# Changes to a minibinder against regulatory protein RecX

The target was regulatory protein RecX from Muribaculaceae.

Target sequence: MTKKEFEERTGYTIPEDRYKEIEAMYLEAGEGIDKDAFCKDFKHHSDSVLLYRYYQQSTNLKEKLDDLRAERLETARLLIKEAADIDSATLRNQAIKLLGHKTYLREKIKLGIEFDAYDYELVTEFL

Starting binder sequence: MSEIQRRLAAVLPRYLDFIDSGDEDPEVDRRLKRQLRRLVKEAIREYEEREAAEDREARRRFGN

A model of the two together, with the target as the first chain:
């Protein structure tokens, strides 16, 4: 959407710097947002509300997803360690459910933990 | 950690990265698989020998 197009749809006249902020909000709303719907939202809400709504939602969801991924990885690493310490197939299987076979093997190597017979069997499944 | 396990720890991540990259070079695939199969076979033999030795020690200390 262009600055002229936005000004035509809203009836506002705005500086270039201001339009770049609005364009960022429009692009952050993503594919499929209708130009008329976006411009209608702008006419009904202050730009501070619009910027906060679209940008914060996208950023907040990204941060939450990254945090959940990190938490899952750390939980699985703890399970790998404990499974080796107490020789637990149950805890190992839980770590595999969280990571999948490839990532489980990678993380076990990173932790410096020796492979057992089950781990060697997993390796042969890739060969 | 044994030398065999150390070598496996060096080679396996390379093969997993190769698979994940989507690279399908058949020469690299064949070479890494062959190397891994040999290392895994040796590692299993080493593991079984260690288990057998531990079992003999347990029988000696606690009887049959």
């Amino acid at each position: 959407m262009t600055k002229k197009e936005f000004e035509e749809r809203t009836g506002y006249t705005i500086p270039e710097d201001r339009y770049k902020e609005i364009e960022a909000m429009y692009l952050e709303a993503g594919e499929g947002i209708d130009k008329d719907a976006f411009c209608k939202d702008f006419k009904h809400h202050s730009d501070s509300v619009l910027l906060y709504r679209y940008y914060q939602q996208s950023t907040n969801l990204k941060e939450k997803l990254d945090d959940l991924r990190a938490e899952r990885l750390e939980t699985a690493r703890l399970l790998i360690k404990e499974a080796a310490d107490i020789d637990s197939a149950t805890l190992r299987n839980q770590a595999i459910k969280l990571l999948g076979h490839k990532t489980y093997l990678r993380e076990k190597i990173k932790l410096g933990i020796e492979f057992d017979a089950y781990d060697y069997e997993l390796v042969t499944e890739f060969l | 950690m044994s030398e065999i396990q150390r070598r496996l720890a060096a080679v396996l991540p390379r093969y997993l990265d190769f698979i994940d990259s989507g690279d399908e070079d058949p020469e690299v695939d064949r070479r890494l698989k062959r190397q891994l199969r040999r290392l895994v076979k040796e590692a299993i033999r080493e593991y079984e020998e260690r288990e057998a030795a531990e079992d003999r020690e347990a029988r000696r200390r606690f009887g049959n």

All structures and shifts in binding described here were computed rather than measured.

## Round 1: tyrosine in place of both Leu8 and Leu16

On the binder's first helix, Leu8 lay against RecX Phe115 and Tyr120, while Leu16 met RecX Lys102, Arg106 and Phe126. If I had to sum up the prediction for two tyrosines, it would be "much worse", so the starting design stayed. No reliable complex emerged; either ring may have been too bulky.

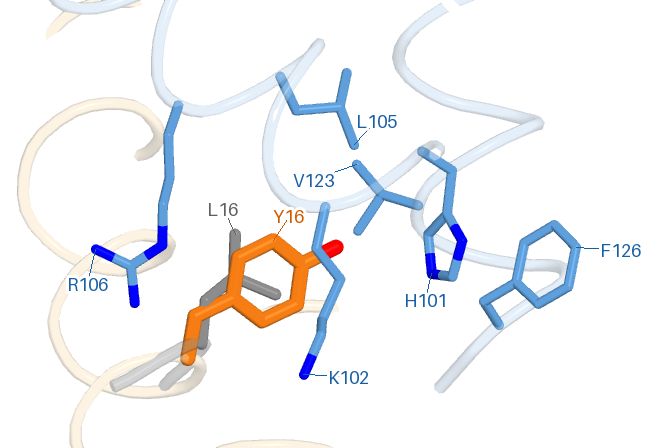
Tyrosine (orange) in place of Leu16 (gray), with RecX residues including Lys102, Arg106 and Phe126 in blue. Dashes in these pictures mark polar contacts in a single prediction; the discussion ignores those that don't recur across predictions.

## Round 2: alanine in place of Met1, proline in place of Ala9

The binder's Met1, in the opening loop, touched RecX Glu114, and its Ala9 touched RecX Ile109. The pair weakened predicted binding and was dropped. Pro9 still reached Ile109, and binder Ile4 and Val40 picked up RecX Tyr120, but Ala1 held nothing steadily. Proline, lacking a backbone NH, may also have strained the first helix.

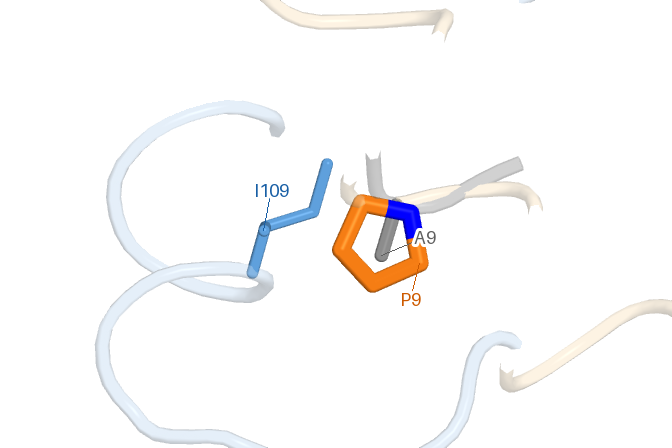
Proline in place of Ala9, beside RecX Ile109.

## Round 3: lysine in place of Met1, valine in place of Lys33

Binder Met1 rested on RecX Glu114, and Lys33, on the second helix, on RecX Leu127. The binder bearing both changes was predicted to underperform the starting design. Its placement was uncertain, though short, β-branched valine might both reach less far and suit a helix poorly.

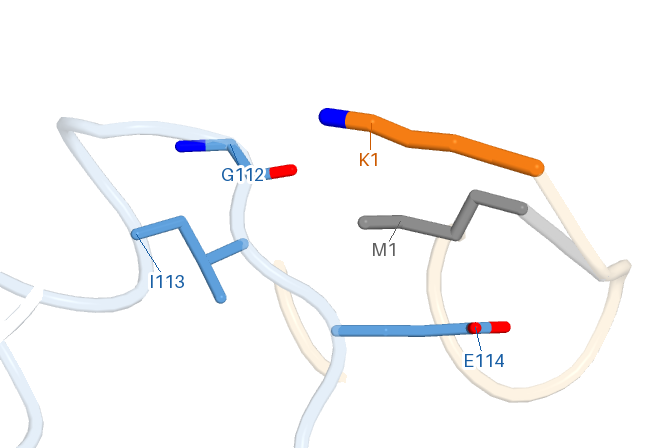
Lysine in place of Met1, near RecX Gly112, Ile113 and Glu114.

## Round 4: glutamine in place of Leu12, alanine in place of Asp20

Leu12 of the first helix sat among RecX Leu105, Ile109, Phe115 and Val123, and Asp20 formed salt bridges with RecX Lys102 and Arg106. Carrying these changes, the binder was expected to attach far less firmly. It found no convincing position, plausibly because a polar amide faced a greasy patch just as the charge pairing vanished.

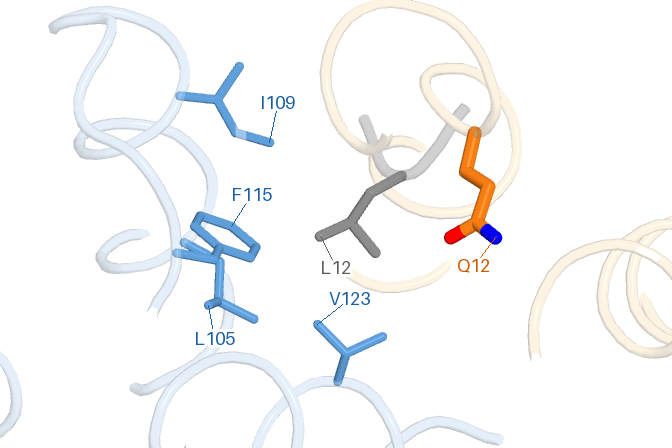
Glutamine in place of Leu12, overlaid on the earlier pose among RecX Leu105, Ile109, Phe115 and Val123.

## Round 5: phenylalanine in place of Met1, glutamate in place of Ser2

In the binder's opening loop, Met1 leaned on RecX Glu114, which Ser2 only grazed. In a word, the prediction was "worse", and the starting design remained. Without a dependable structure, repulsion between the new glutamate and Glu114 is only my guess.

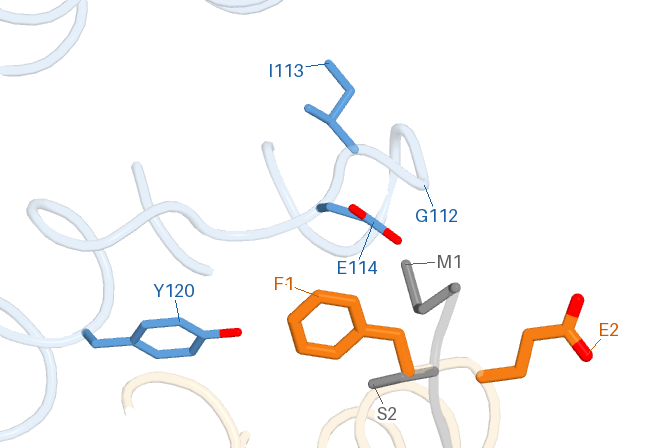
Phenylalanine and glutamate in place of Met1 and Ser2, overlaid on the earlier pose near RecX Glu114 and Tyr120.

## Round 6: valine in place of Arg37, histidine in place of Tyr47

On the second helix, Arg37 lay along RecX Leu127 and hydrogen-bonded to its backbone, while Tyr47 covered RecX Asp116 and Ala117. The changes weakened computed binding and were discarded. Val37 still touched Leu127 but made no hydrogen bond, His47 merely brushed Ala117, and binder Tyr15 lost Leu127. The helix had probably loosened its hold at two points.

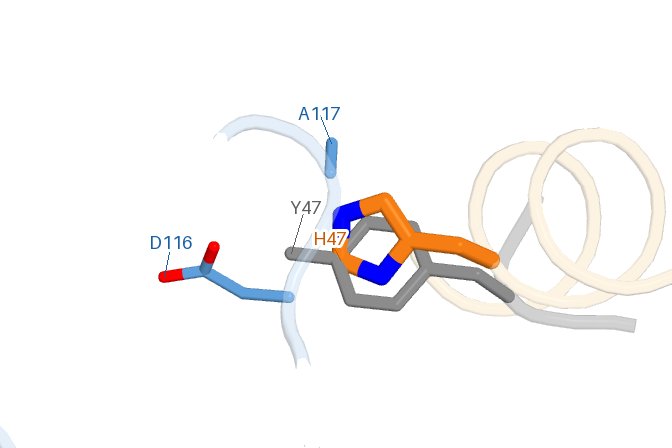
Histidine in place of Tyr47, beside RecX Asp116 and Ala117.

## Round 7: alanine in place of Gln5, phenylalanine in place of Leu16

Gln5 of the first helix touched RecX Glu114 and hydrogen-bonded to RecX Tyr120; Leu16 met RecX Lys102, Arg106 and Phe126. The binder bearing this pair outperformed the start in the prediction and became the best design so far.

Phe16 kept leucine's contacts, including a backbone hydrogen bond to Arg106, and added RecX Leu105. Ala5 scarcely reached its old partners, and binder Leu8 and Tyr15 eased off RecX Phe115 and Phe126, respectively. I suspect the ring filled its site well enough to outweigh those losses, although neither change was tried alone.

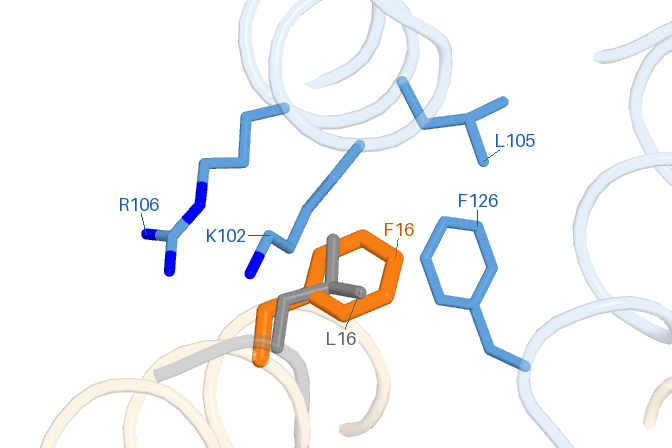
Phenylalanine in place of Leu16, among RecX Lys102, Leu105, Arg106 and Phe126.

## Round 8: tyrosine in place of Phe16, methionine in place of Arg37

Binder Phe16 nestled among RecX Lys102, Leu105, Arg106 and Phe126, and Arg37 held RecX Leu127. With these replacements, the binder was predicted to attach much less firmly than the best design so far. No trustworthy arrangement appeared. The site may not accommodate tyrosine's hydroxyl, and methionine's side chain cannot donate arginine's hydrogen bond.

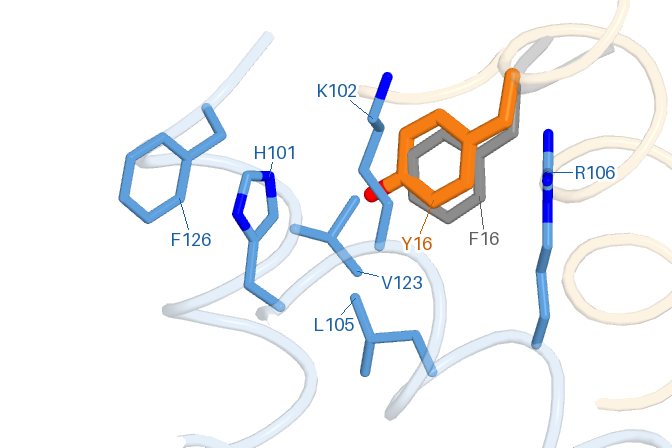
Tyrosine in place of Phe16, near RecX Lys102, Leu105, Arg106 and Phe126.

## Round 9: isoleucine in place of Leu12, serine in place of Asp20

Binder Leu12 now contacted RecX Ile109, Phe115 and Val123, and Asp20 paired with RecX Lys102 and Arg106. The changes sharply weakened modelled binding and were not kept. Ile12 retained leucine's partners, but Ser20 offered only a hydrogen bond to Lys102, and binder Ala9 left Ile109. The lost salt bridges seem the likelier cause, though isoleucine's branching may have contributed.

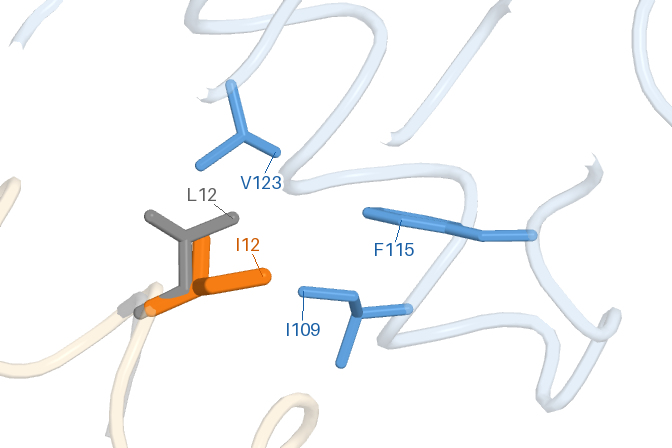
Isoleucine in place of Leu12, against RecX Ile109, Phe115 and Val123.

## Round 10: alanine in place of both Ile44 and Glu48

On the second helix, Ile44 touched RecX Tyr120, whereas Glu48 had no lasting partner. My word for the predicted result would be "better", and both alanines were carried forward. Ala44 still touched Tyr120 and Ala48 remained free, so the contacts did not explain the gain. Alanine's liking for helices may have helped.

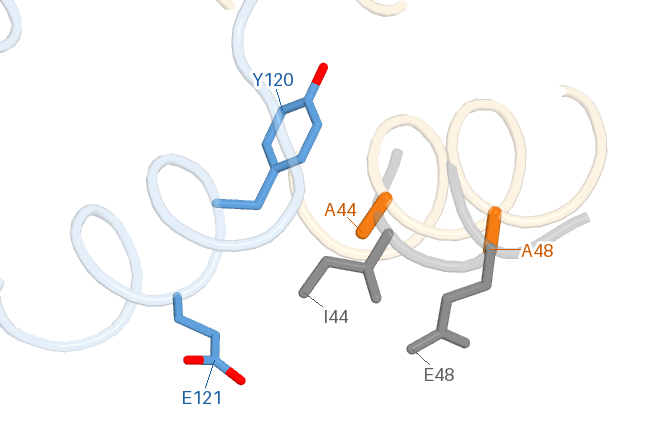
Alanines in place of Ile44 and Glu48, with RecX Tyr120 and Glu121.

## Round 11: valine in place of Tyr15, leucine in place of Tyr47

Binder Tyr15 only skimmed RecX Phe126 and Leu127, while Tyr47 lay across RecX Asp116, Ala117 and Tyr120. Replacing both rings greatly weakened predicted binding, so the tyrosines stayed. The complex was too uncertain to read, but leucine may have been a poor substitute for a broad aromatic face.

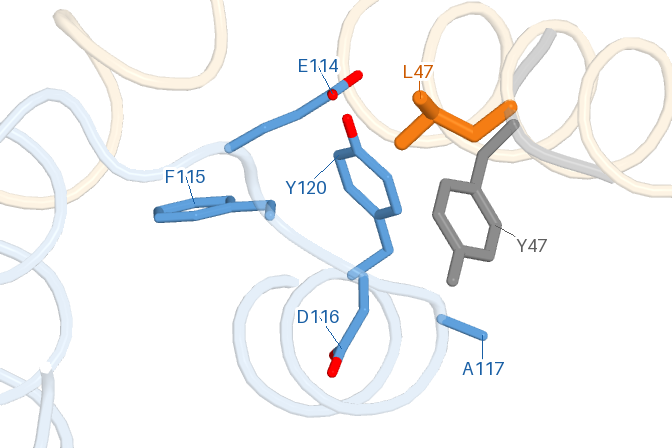
Leucine in place of Tyr47, overlaid on the earlier pose near RecX Asp116, Ala117 and Tyr120.

## Round 12: proline in place of Leu8, methionine in place of Arg50

Binder Leu8 touched RecX Tyr120, and Arg50, on the second helix, formed a salt bridge with RecX Glu114. This variant was computed to fall far short of the best design so far. Pro8 reached RecX Ile109, Phe115 and Tyr120, but Met50 had no steady partner, and as neighbouring contacts shuffled, binder Arg37 lost its hydrogen bond. A distorted helix and lost polar contacts probably outweighed the new packing.

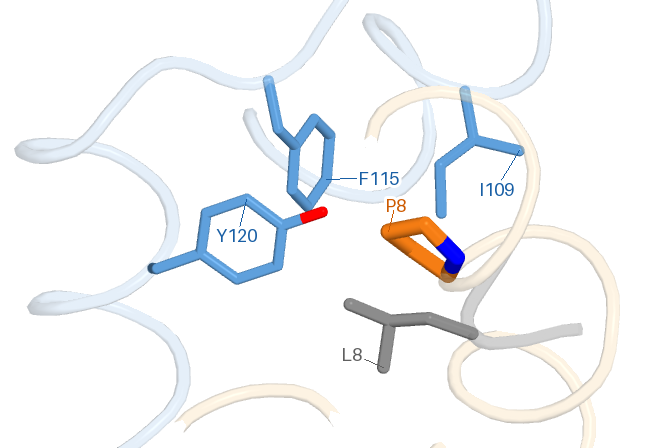
Proline in place of Leu8, near RecX Ile109, Phe115 and Tyr120.

## Round 13: isoleucine in place of Lys33, leucine in place of Arg37

Both original binder residues lay against RecX Leu127, with Arg37 also bonding to its backbone. Carrying the aliphatic pair, the binder was expected to hold far less firmly. No clear binding mode remained. Leu127 ends the modelled chain, so long, positive side chains may suit its terminal carboxylate.

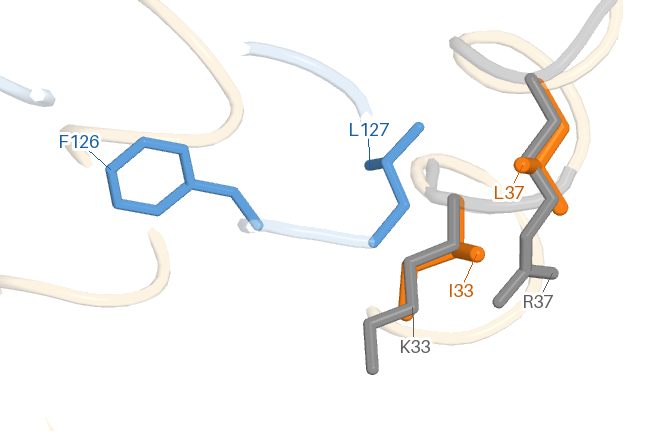
Isoleucine and leucine in place of Lys33 and Arg37, beside RecX Phe126 and Leu127.

## Round 14: glutamine in place of Leu12, isoleucine in place of Val40

Binder Leu12 faced RecX Ile109, Phe115 and Val123, and Val40, on the second helix, faced RecX Tyr120 and Val123. I would sum up this prediction as "far worse". As in round 4, a design with Gln12 could not be placed reliably, which suggests, without isolating it, that this patch disfavors a polar side chain.

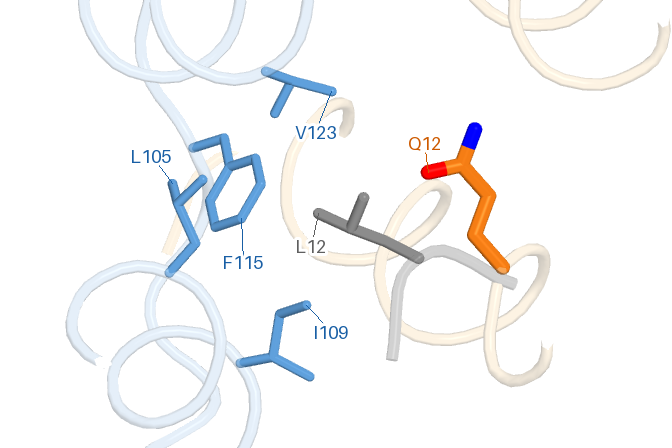
Glutamine in place of Leu12, overlaid on the earlier pose beside RecX Ile109, Phe115 and Val123.

## Round 15: histidine in place of Leu8, threonine in place of Val40

Binder Leu8 and Val40 both touched RecX Tyr120, and Val40 also met RecX Val123. The binder bearing these changes was predicted to outperform the best design so far, and replaced it. His8 contacted RecX Phe115 and Val123 as well as Tyr120, while Thr40, shaped much like valine, kept the same partners. The compact, flat imidazole may have fitted better than leucine, though threonine could share the credit.

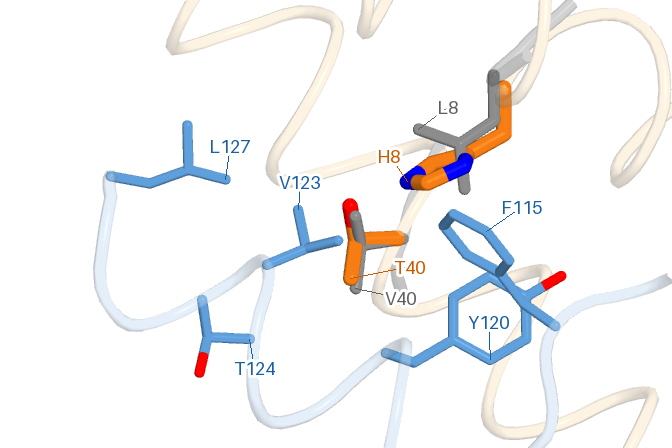
Histidine and threonine in place of Leu8 and Val40, near RecX Phe115, Tyr120 and Val123.

## Round 16: lysine in place of both Asp20 and Arg37

Binder Asp20 bridged RecX Lys102 and Arg106, and Arg37 bonded to the backbone of RecX Leu127. The lysines weakened predicted binding and were dropped. Lys20 made no stable contact, presumably repelled by the positive patch. Lys37 touched Leu127 without the hydrogen bond, so charge alone apparently could not replace arginine. Binder Phe16 also lost its bond to Arg106, although Leu12 regained RecX Leu105.

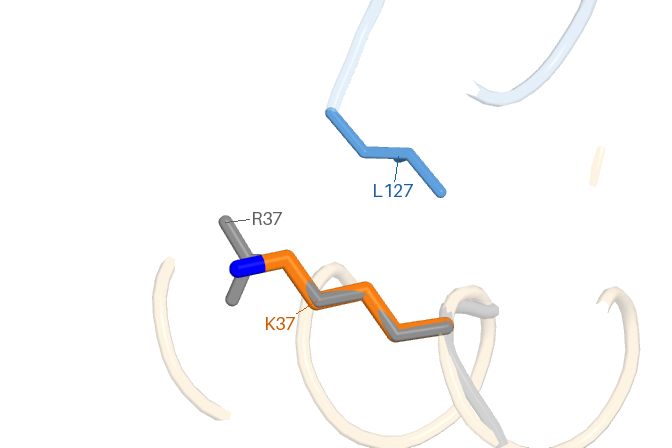
Lysine in place of Arg37, beside RecX Leu127.

## Round 17: tyrosine in place of Ala9, alanine in place of Leu12

Both binder residues touched RecX Ile109, and Leu12 also reached RecX Phe115 and Val123. In a word, the computed outcome was "worse". Tyr9 lay on Ile109 and Phe115 and hydrogen-bonded to the backbone of RecX Ile113 and Phe115. However, Ala12 hardly reached Ile109, and Val123 lost binder His8 while gaining Leu36. The tyrosine probably could not make up for the gap leucine left.

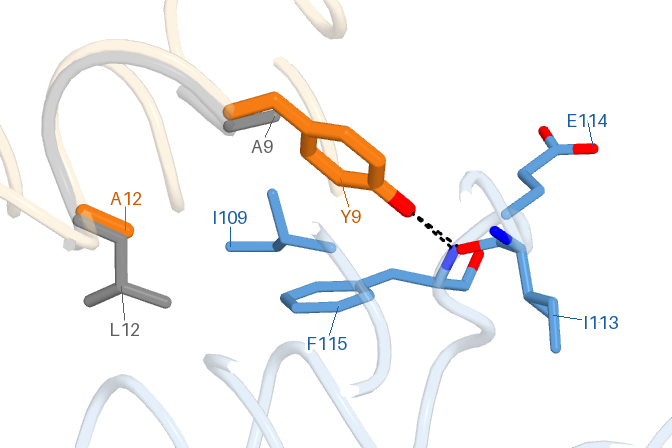
Tyrosine and alanine in place of Ala9 and Leu12, with the old binder overlaid on the new pose, near RecX Ile109, Ile113 and Phe115.

## Round 18: glutamate in place of Phe16, phenylalanine in place of Ala43

Binder Phe16 sat among RecX Lys102, Leu105, Arg106 and Phe126, and Ala43, on the second helix, abutted RecX Tyr120. The pair severely weakened modelled binding and was rejected. No credible complex formed. Despite the positive charges nearby, glutamate probably suited the nonpolar site poorly, and Phe43 may have crowded Tyr120.

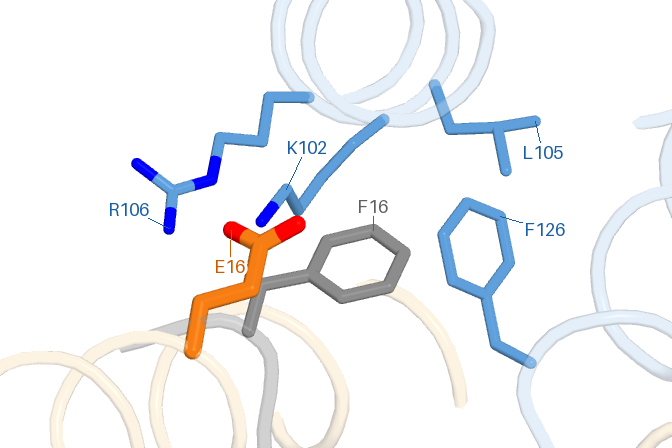
Glutamate in place of Phe16, overlaid on the earlier pose among RecX Lys102, Leu105, Arg106 and Phe126.

## What RecX wants from a binder

The best design overall came from round 15 and carried Ala5, His8, Phe16, Thr40, Ala44 and Ala48. It was predicted to bind far better than the start, with a confidently modelled interface.

Final binder sequence: MSEIARRHAAVLPRYFDFIDSGDEDPEVDRRLKRQLRRLTKEAAREYAEREAAEDREARRRFGN

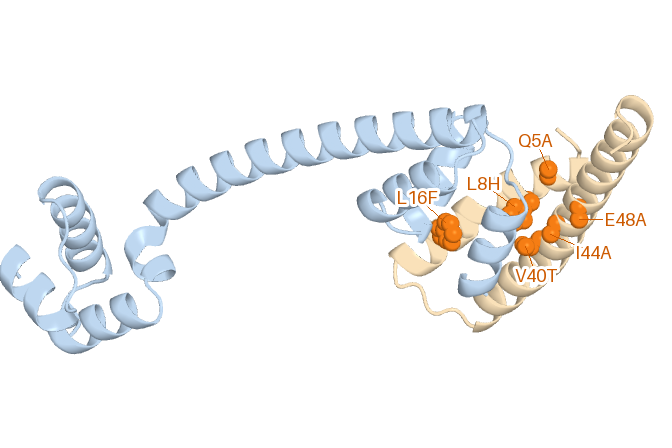
The final complex, with RecX pale blue, the binder pale orange and side chains that differ from the start as orange spheres.

Because changes came in pairs, each positional preference is an inference. On the binder's first helix, the predictions favored a nonpolar core: Leu12 against RecX Ile109, Phe115 and Val123, and Phe16 against RecX Leu105 and Phe126. Flanking it, they favored a compact ring at position 8 and an acidic Asp20 facing RecX Lys102 and Arg106.

On the second helix, they favored Lys33 and the hydrogen-bonding Arg37 at RecX Leu127, and small side chains at positions 40, 43 and 44 around RecX Tyr120. Beyond those, they favored keeping Tyr47 over RecX Asp116 and Ala117, and Arg50 paired with RecX Glu114.

They argued against prolines in the binder's first helix, polar, smaller or β-branched replacements for Leu12, tyrosine or glutamate at position 16, and giving up Asp20 or Arg37.